The target is a DUF1311 domain-containing protein from Burkholderiaceae.

Target sequence: MRFPLVSAAALAFLSAPAWSAQSDCMTTATTQQAMNACAGQKLKASDQQLNTTYNALLAKTSKPGGEQLRKAQRAWVAWRDAQCQFDTLGTRQGSVNPMVYTLCVNDLTQQQTKHLAAQLHCEEGDLSCGGQ

Starting binder sequence: MSDADAARIRAELALLTDYIEQAAKLVARLERRVANGLPGDPVTSPEFLLHQAEVYLYELEQLIERSGGEPSPEMREQRARLEELYERVRAAA

Here is the predicted structure of the unmutated complex.
């Protein structure tokens, strides 16, 4: 549906999008540049959380378990980056691709953090935990 | 309005036009995923794509205001395109 406002006297200024105006930099962004910056900030924060979780888990593993965790994490980083390059091919040549790629990497990074965090909260007898 | 201001307005409109073109690719991706029964992803959620369209509409309306309040034919075309993308996302949601 079109926005049929044709009268100059009826021009309400468009406010910034107001849904979920709290907390999330993406919902308060009003320019593509602000959305790009927000995606980068989200990835930076998620990467920091992953590194914190990874190091905490590494500190709990045996020496052989830690070696396997390091190997798995290096392989996962390579996979993450390649997967997001593939998943964002549709916008690869465009000006929006950096944001879309960064959001993809952020999402996978958050998923890996949840996976590693589950290993930190192993209860006694939990056979799904590795590297102990 | 000065020749420099007009040139800046045209450059900003060209950039916004490219943003809208890229949004159209993301909407098409959403439509394909829905048609194939695939789950959503962070870059084609209806909520995100509606917000993206609203951001571009906001940027376009700011550009219209800075150019004197009357949209050029190209600006009207891009506004209509954003309206179409918005409707497509709602229909796919």
């Amino acid at each position: 549906m079109r926005f049929p406002l044709v009268s100059a006297a009826a021009l309400a200024f468009l406010s910034a999008p107001a849904w979920s105006a709290q907390s999330d930099c993406m919902t308060t962004a009003t320019t593509q540049q602000a959305m790009n910056a927000c995606a980068g900030q989200k990835l930076k924060a998620s990467d920091q959380q992953l590194n914190t979780t990874y190091n905490a888990l590494l500190a709990k593993t045996s020496k052989p378990g830690g070696e396997q965790l390091r190997k798995a994490q290096r392989a996962w980083v390579a996979w993450r980056d390649a997967q997001c390059q593939f998943d964002t091919l549709g916008t690869r040549q465009g000006s929006v691709n950096p944001m879309v790629y960064t959001l993809c990497v952020n999402d996978l990074t958050q998923q890996q953090t949840k996976h590693l965090a589950a290993q930190l909260h192993c209860e006694e007898g939990d056979l799904s935990c590795g590297g102990q | 309005m000065s020749d420099a201001d007009a040139a800046r307005i045209r450059a900003e409109l060209a950039l916004l036009t490219d943003y809208i073109e890229q949004a159209a690719k993301l909407v098409a991706r959403l439509e394909r995923r829905v048609a194939n029964g695939l789950p959503g992803d962070p870059v084609t959620s209806p909520e995100f794509l509606l917000h993206q369209a609203e951001v571009y509409l906001y940027e376009l309306e700011q550009l219209i205001e800075r150019s004197g309040g009357e949209p050029s034919p190209e600006m009207r075309e891009q506004r209509a395109r954003l309206e179409e993308l918005y409707e497509r996302v709602r229909a796919a949601a």

All structures and binding effects described here are inferred by computation, not observed in experiments.

The first variant is R29E+Y56A. In the starting design, which serves as the template, Arg29 hydrogen-bonds to the backbone of target Asp87, while Tyr56 lies against target Met35 and hydrogen-bonds to target Gln32. The variant ranks far lower and cannot be placed reliably on the target. Either an acid near that aspartate or the missing ring could be responsible.

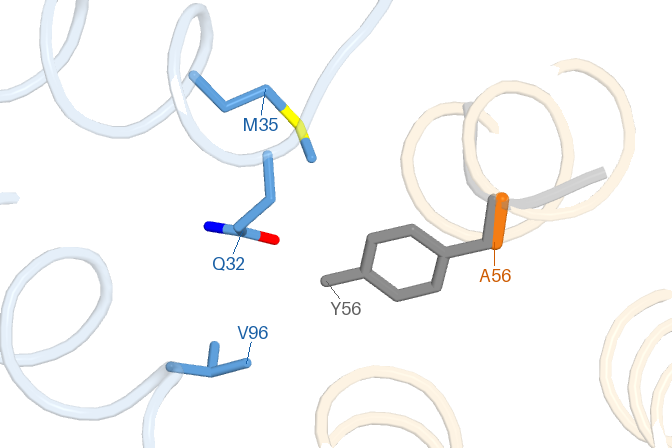
Y56A overlaid on the template's pose near target Gln32, Met35 and Val96, with the old side chain gray, the new one orange and target residues blue. These views use one predicted model apiece and draw its polar contacts as dashes; the text follows the consensus of the predictions, so the two can differ.

L57A shortens a second-helix leucine that touches target Phe3. The result is a much poorer predicted binder, with an uncertain pose. That contact alone hardly explains the drop; the leucine may also support the binder's fold.

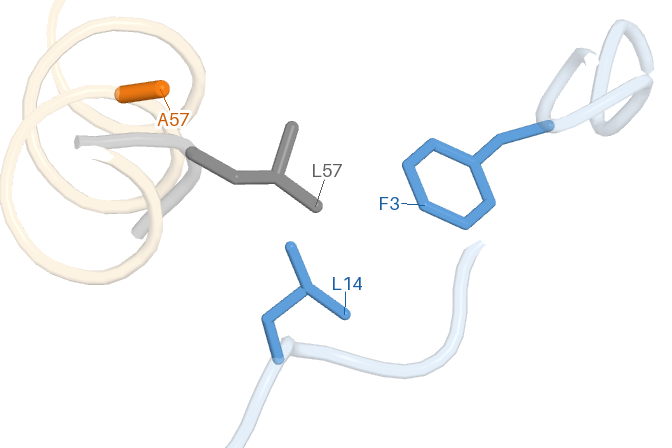
L57A overlaid on the template's pose, with target Phe3 and Leu14.

H51K replaces a second-helix histidine that rests against target Trp19, Met26 and Thr27 and hydrogen-bonds to the Met26 backbone. This variant ranks higher and becomes the template. Lys51 leaves Trp19, stays against the other two, and hydrogen-bonds to the backbone of target Thr27 and Ala29. A flexible chain ending in an amine probably suits the carbonyls at this helix end.

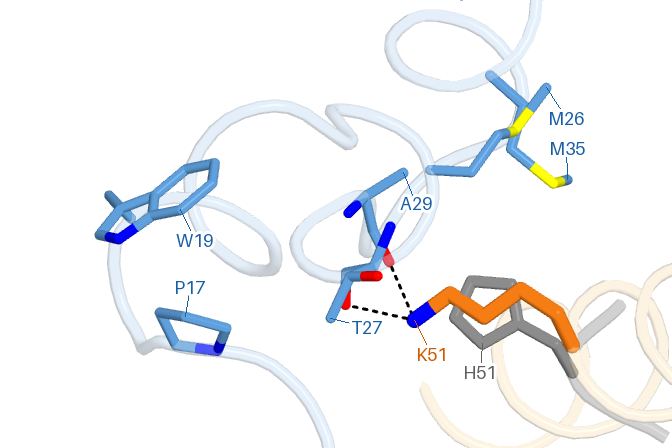
H51K beside target Trp19, Met26, Thr27 and Ala29.

D41P+V43Y alters the loop after the binder's first helix, where Asp41 has no lasting target contact and Val43 touches target Val100. The variant is expected to be a stronger binder, and both edits enter the template. Tyr43 spreads across target Thr88, Val100, Leu103 and Cys104, Pro41 grazes target Asp107, and binder Phe48 gains target Met26. The ring plausibly covers a largely nonpolar patch that valine could not span, though proline may also help by stiffening the loop.

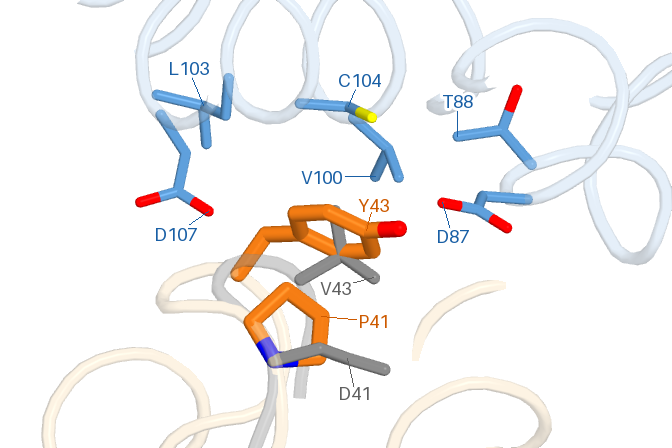
D41P+V43Y with target Thr88, Val100, Leu103, Cys104 and Asp107.

V55I enlarges a second-helix valine seated against target Thr30, Thr31 and Met35. It ranks lower. Ile55 keeps those neighbors and adds target Ala29, but binder Tyr58 loses target Thr30, and binder Glu59 loses its hydrogen bond to target Gln32. The extra bulk may nudge the helix away.

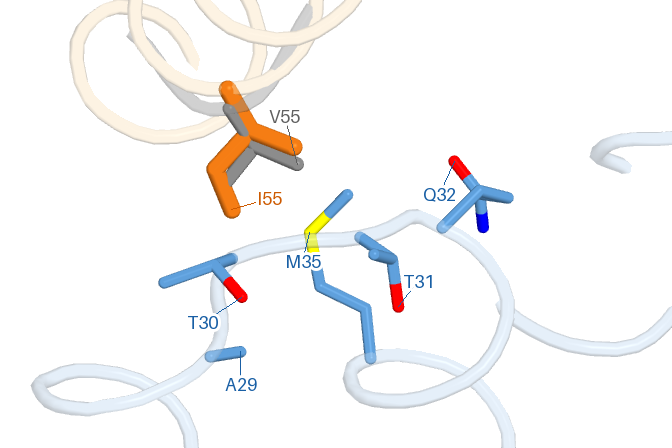
V55I among target Ala29, Thr30, Thr31 and Met35.

One turn along, E59D shortens the glutamate that lies against target Thr31 and bonds to the backbone of target Gln32. A weaker binder is expected. Asp59 only brushes target Thr30, while binder Tyr56 fits less closely against Gln32 and binder Tyr58 loses Thr30. The charge is unchanged, so reach seems to matter.

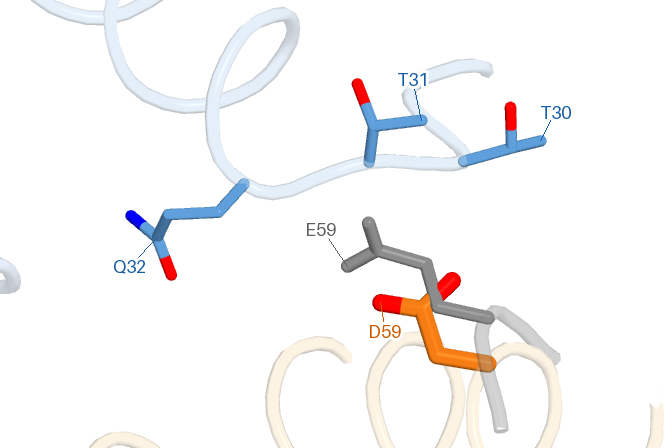
E59D beside target Thr30, Thr31 and Gln32.

K51D+E59R reverses two charges, at the lysine bonded to the backbone of target Thr27 and Ala29 and the glutamate bonded to that of target Gln32. This is a far poorer predicted binder, and no dependable pose emerges. Aspartate cannot donate hydrogen bonds to carbonyls, and arginine cannot accept one from a backbone amide, so either edit could be at fault.

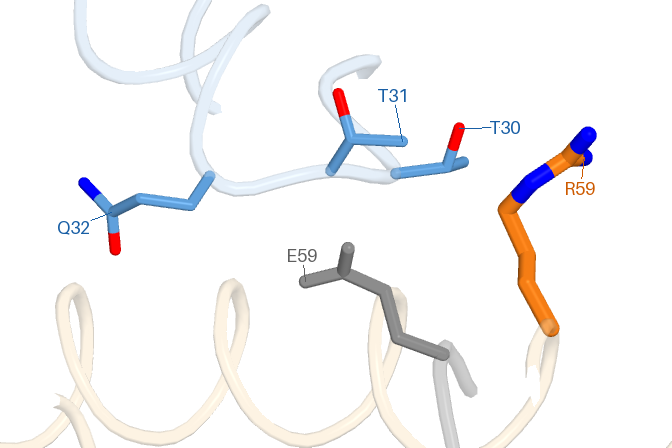
E59R overlaid on the template's pose, with target Thr30, Thr31 and Gln32.

K51R exchanges the same lysine, with its bonds to target Thr27 and Ala29, for another basic residue. The variant ranks about level, and the template keeps lysine. Arg51 touches Thr27 and bonds to the backbone of target Met26 and Ala29, suggesting that either long, positive donor serves here.

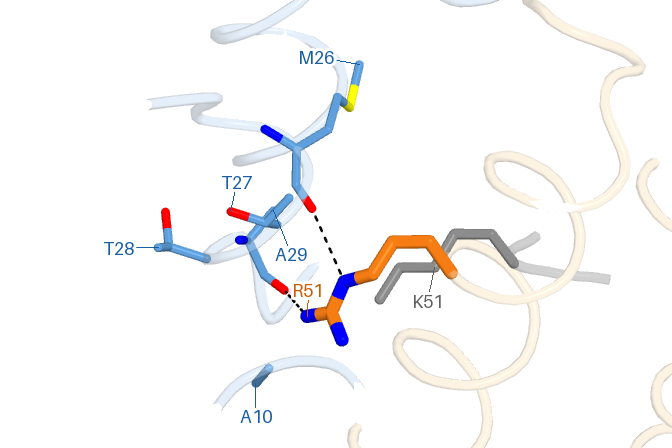
K51R with target Met26, Thr27 and Ala29.

In L15V+F48L, the first-helix Leu15 starts out just brushing target Ser95, and the second-helix Phe48 sits against target Met26, Met99 and Leu103. The pair ranks lower. Val15 loses its contact, and Leu48 no longer reaches Leu103. Binder Gln22 gains backbone bonds to target Ser95 and Val96, and binder Gln52 meets target Met35, but binder Asp18 and Tyr19 lose contacts around Ser95. Either smaller side chain might be shifting the fit.

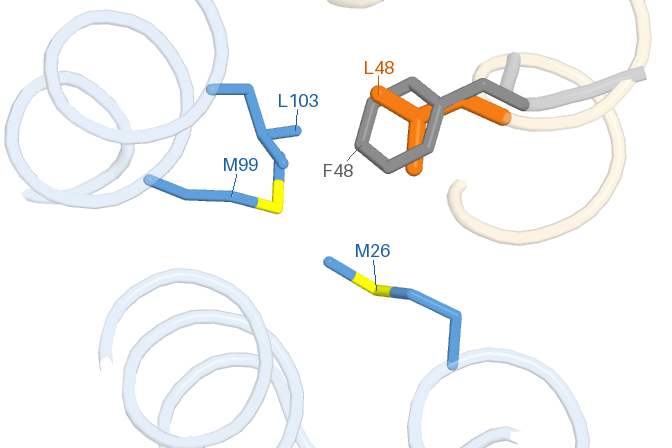
F48L against target Met26, Met99 and Leu103.

D18E+P41D+E59L changes the aspartate bonded to the side chain and backbone of target Ser95, the proline grazing target Asp107, and the glutamate bonded to target Gln32. It is expected to be a much weaker binder. Glu18 preserves the Ser95 bonds, although binder Tyr19 loses that residue, and Asp41 makes no lasting contact. Leu59 touches target Thr31 but cannot bond to Gln32. That loss echoes E59D, without being separable from the other edits.

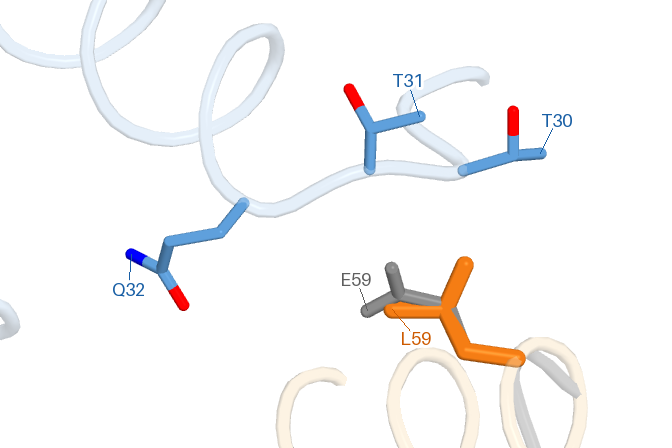
E59L with target Thr30, Thr31 and Gln32, the template overlaid on the variant's pose.

Y19T+Y56P replaces two binder tyrosines: Tyr19 lies against target Gln32, Ser95 and Val96, and Tyr56 against target Gln32 and Met35. The variant ranks far lower. Thr19 keeps Gln32 and bonds to Ser95, but Pro56 does not engage the target, and new hydrogen bonds from binder Gln22 fail to compensate. Lost aromatic surface and a proline within a helix are both plausible causes.

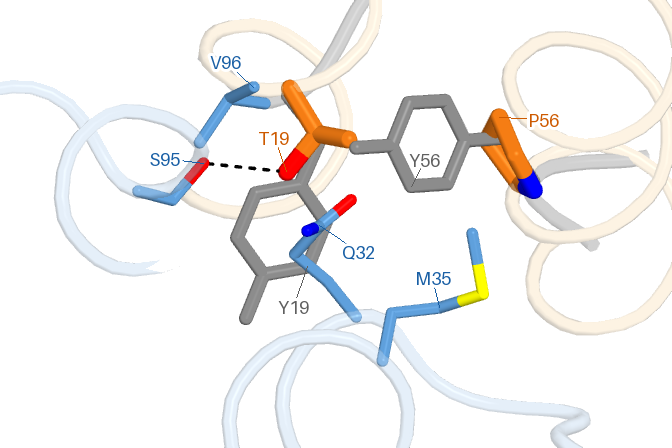
Y19T+Y56P around target Gln32, Met35, Ser95 and Val96.

K51V puts a short, nonpolar residue in place of the lysine bonded to target Thr27 and Ala29. It is a poorer predicted binder. Val51 touches only target Met26, and its side chain cannot hydrogen-bond, which supports the need for a donor here.

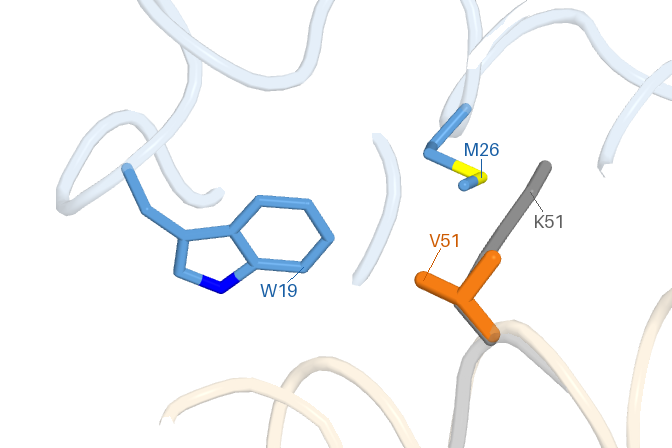
K51V with target Trp19 and Met26, the template overlaid on the variant's pose.

K25E+V55Y+Y56F edits a lysine bonded to the backbone of target Gly90, the valine against target Thr30, Thr31 and Met35, and the tyrosine bonded to target Gln32. A much weaker binder is expected, and its placement is unresolved. Tyrosine may crowd a site where even isoleucine ranks lower, but the other edits also remove hydrogen-bond donors.

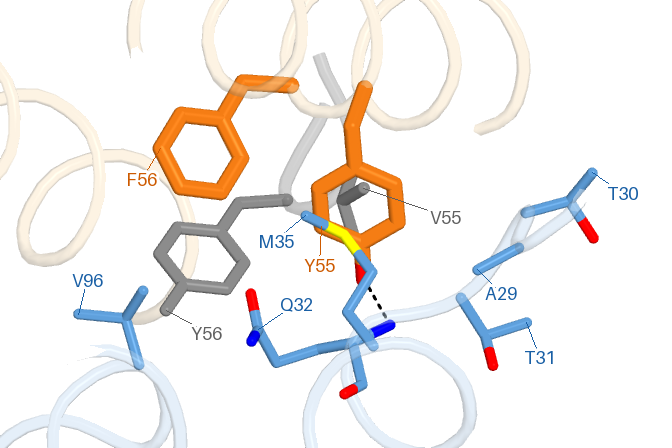
V55Y+Y56F overlaid on the template's pose, near target Thr30, Thr31, Gln32 and Met35.

D18H+F48L+Q52T changes the aspartate bonded to target Ser95, the phenylalanine against target Met26, Met99 and Leu103, and a glutamine lightly touching target Met35, Val96 and Met99. This combination ranks far lower. His18 merely grazes Ser95, Leu48 retains only Leu103, and Thr52 stays marginal. Binder Tyr19 and Gln22 also lose contacts, so the cost probably comes from both helices loosening.

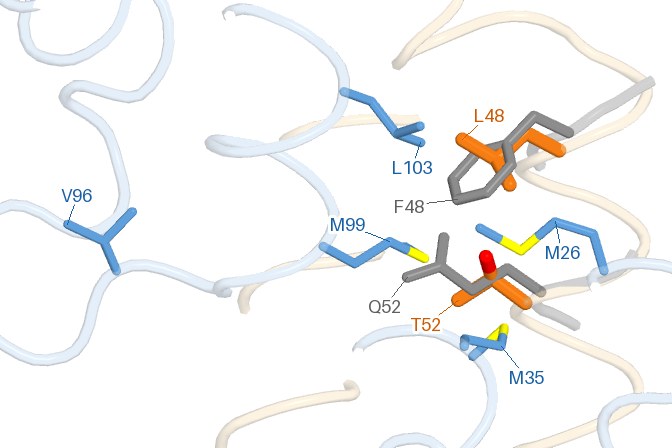
F48L+Q52T with target Met26, Met35, Val96, Met99 and Leu103.

Q22G+Q52M+E87A replaces Gln22, which lies against target Thr91, Gly94 and Val96, the lightly engaged Gln52, and a third-helix glutamate with no lasting target contact. The variant is a better predicted binder and takes over as the template. Met52 settles against target Met99, Gly22 only skims Thr91 and Val96, and Ala87 stays clear of the target. Binder Lys25 loses its bond to target Gly90, and binder Leu26 and Lys51 each give up a nonpolar contact. Methionine may suit its hydrophobic surroundings and glycine may relieve crowding, but no edit can be credited alone.

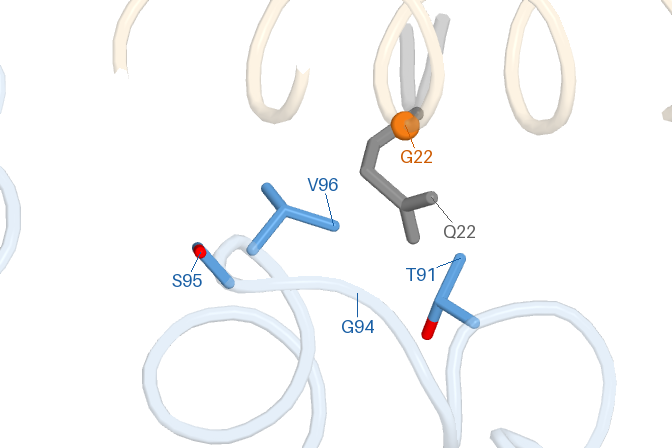
Q22G beside target Thr91, Gly94, Ser95 and Val96.

F48I substitutes a branched aliphatic residue for the ring against target Met26, Met99 and Leu103. It ranks lower. Ile48 makes only glancing contact with Leu103, although binder Lys51 gains contacts with target Met26 and Thr27. As with the leucine variants, the smaller side chain appears unable to span this patch.

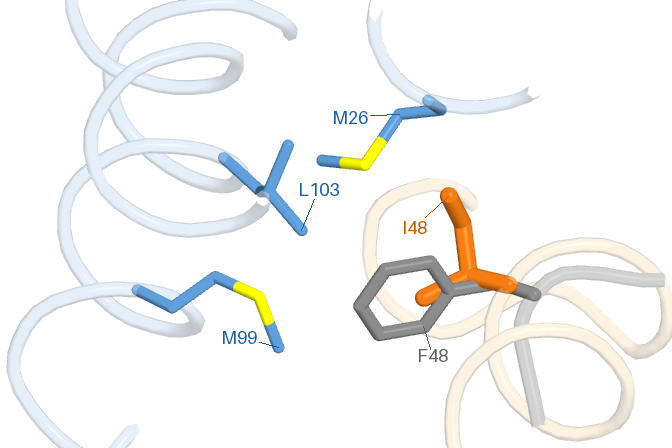
F48I with target Met26, Met99 and Leu103.

T17I changes a first-helix threonine that has no persistent target contact. Its predicted binding is essentially unchanged, and the edit is not kept. Ile17 is also away from the target, which likely explains the indifference.

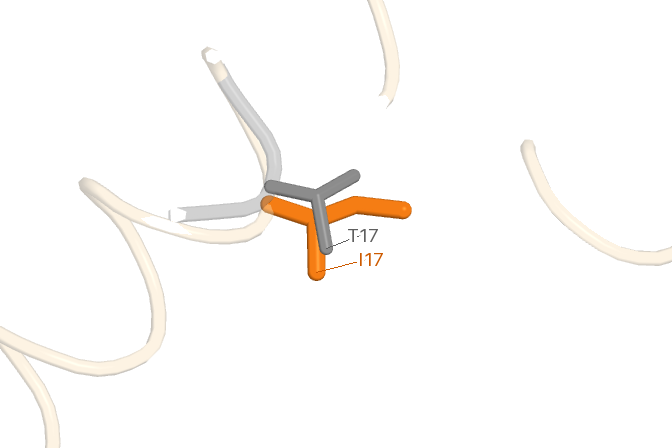
T17I, with no target residue close enough to draw.

The best design is the last template, carrying Q22G+D41P+V43Y+H51K+Q52M+E87A. It ranks far higher than the start and has a confidently predicted interface.

Final binder sequence: MSDADAARIRAELALLTDYIEGAAKLVARLERRVANGLPGPPYTSPEFLLKMAEVYLYELEQLIERSGGEPSPEMREQRARLEELYARVRAAA

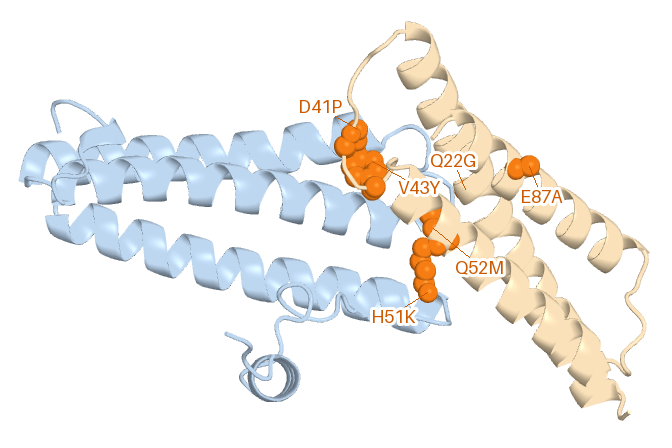
The final complex, with the target pale blue, the binder pale orange and side chains that differ from the start as orange spheres.

Against this target, the predictions favor broad hydrophobic coverage around target Met99, Val100 and Leu103, supplied by binder Tyr43, Phe48 and Met52, though the tyrosine and methionine are each tested only alongside other edits. Near target Thr27 to Gln32, they favor a long, positive donor at binder position 51, a compact valine at 55 and the reach of glutamate at 59. The best design also retains an acid at 18 for target Ser95, tyrosines at 19 and 56 around target Gln32, and Arg29 for the backbone of target Asp87, although these are never edited singly.

The predictions argue against swapping the ring at binder position 48 for a branched chain, using a short side chain at 51, adding bulk at 55, shortening 59, or cutting Leu57 back to alanine. Variants that replace Tyr56 or reverse interface charges also rank far lower, always with several edits sharing the blame.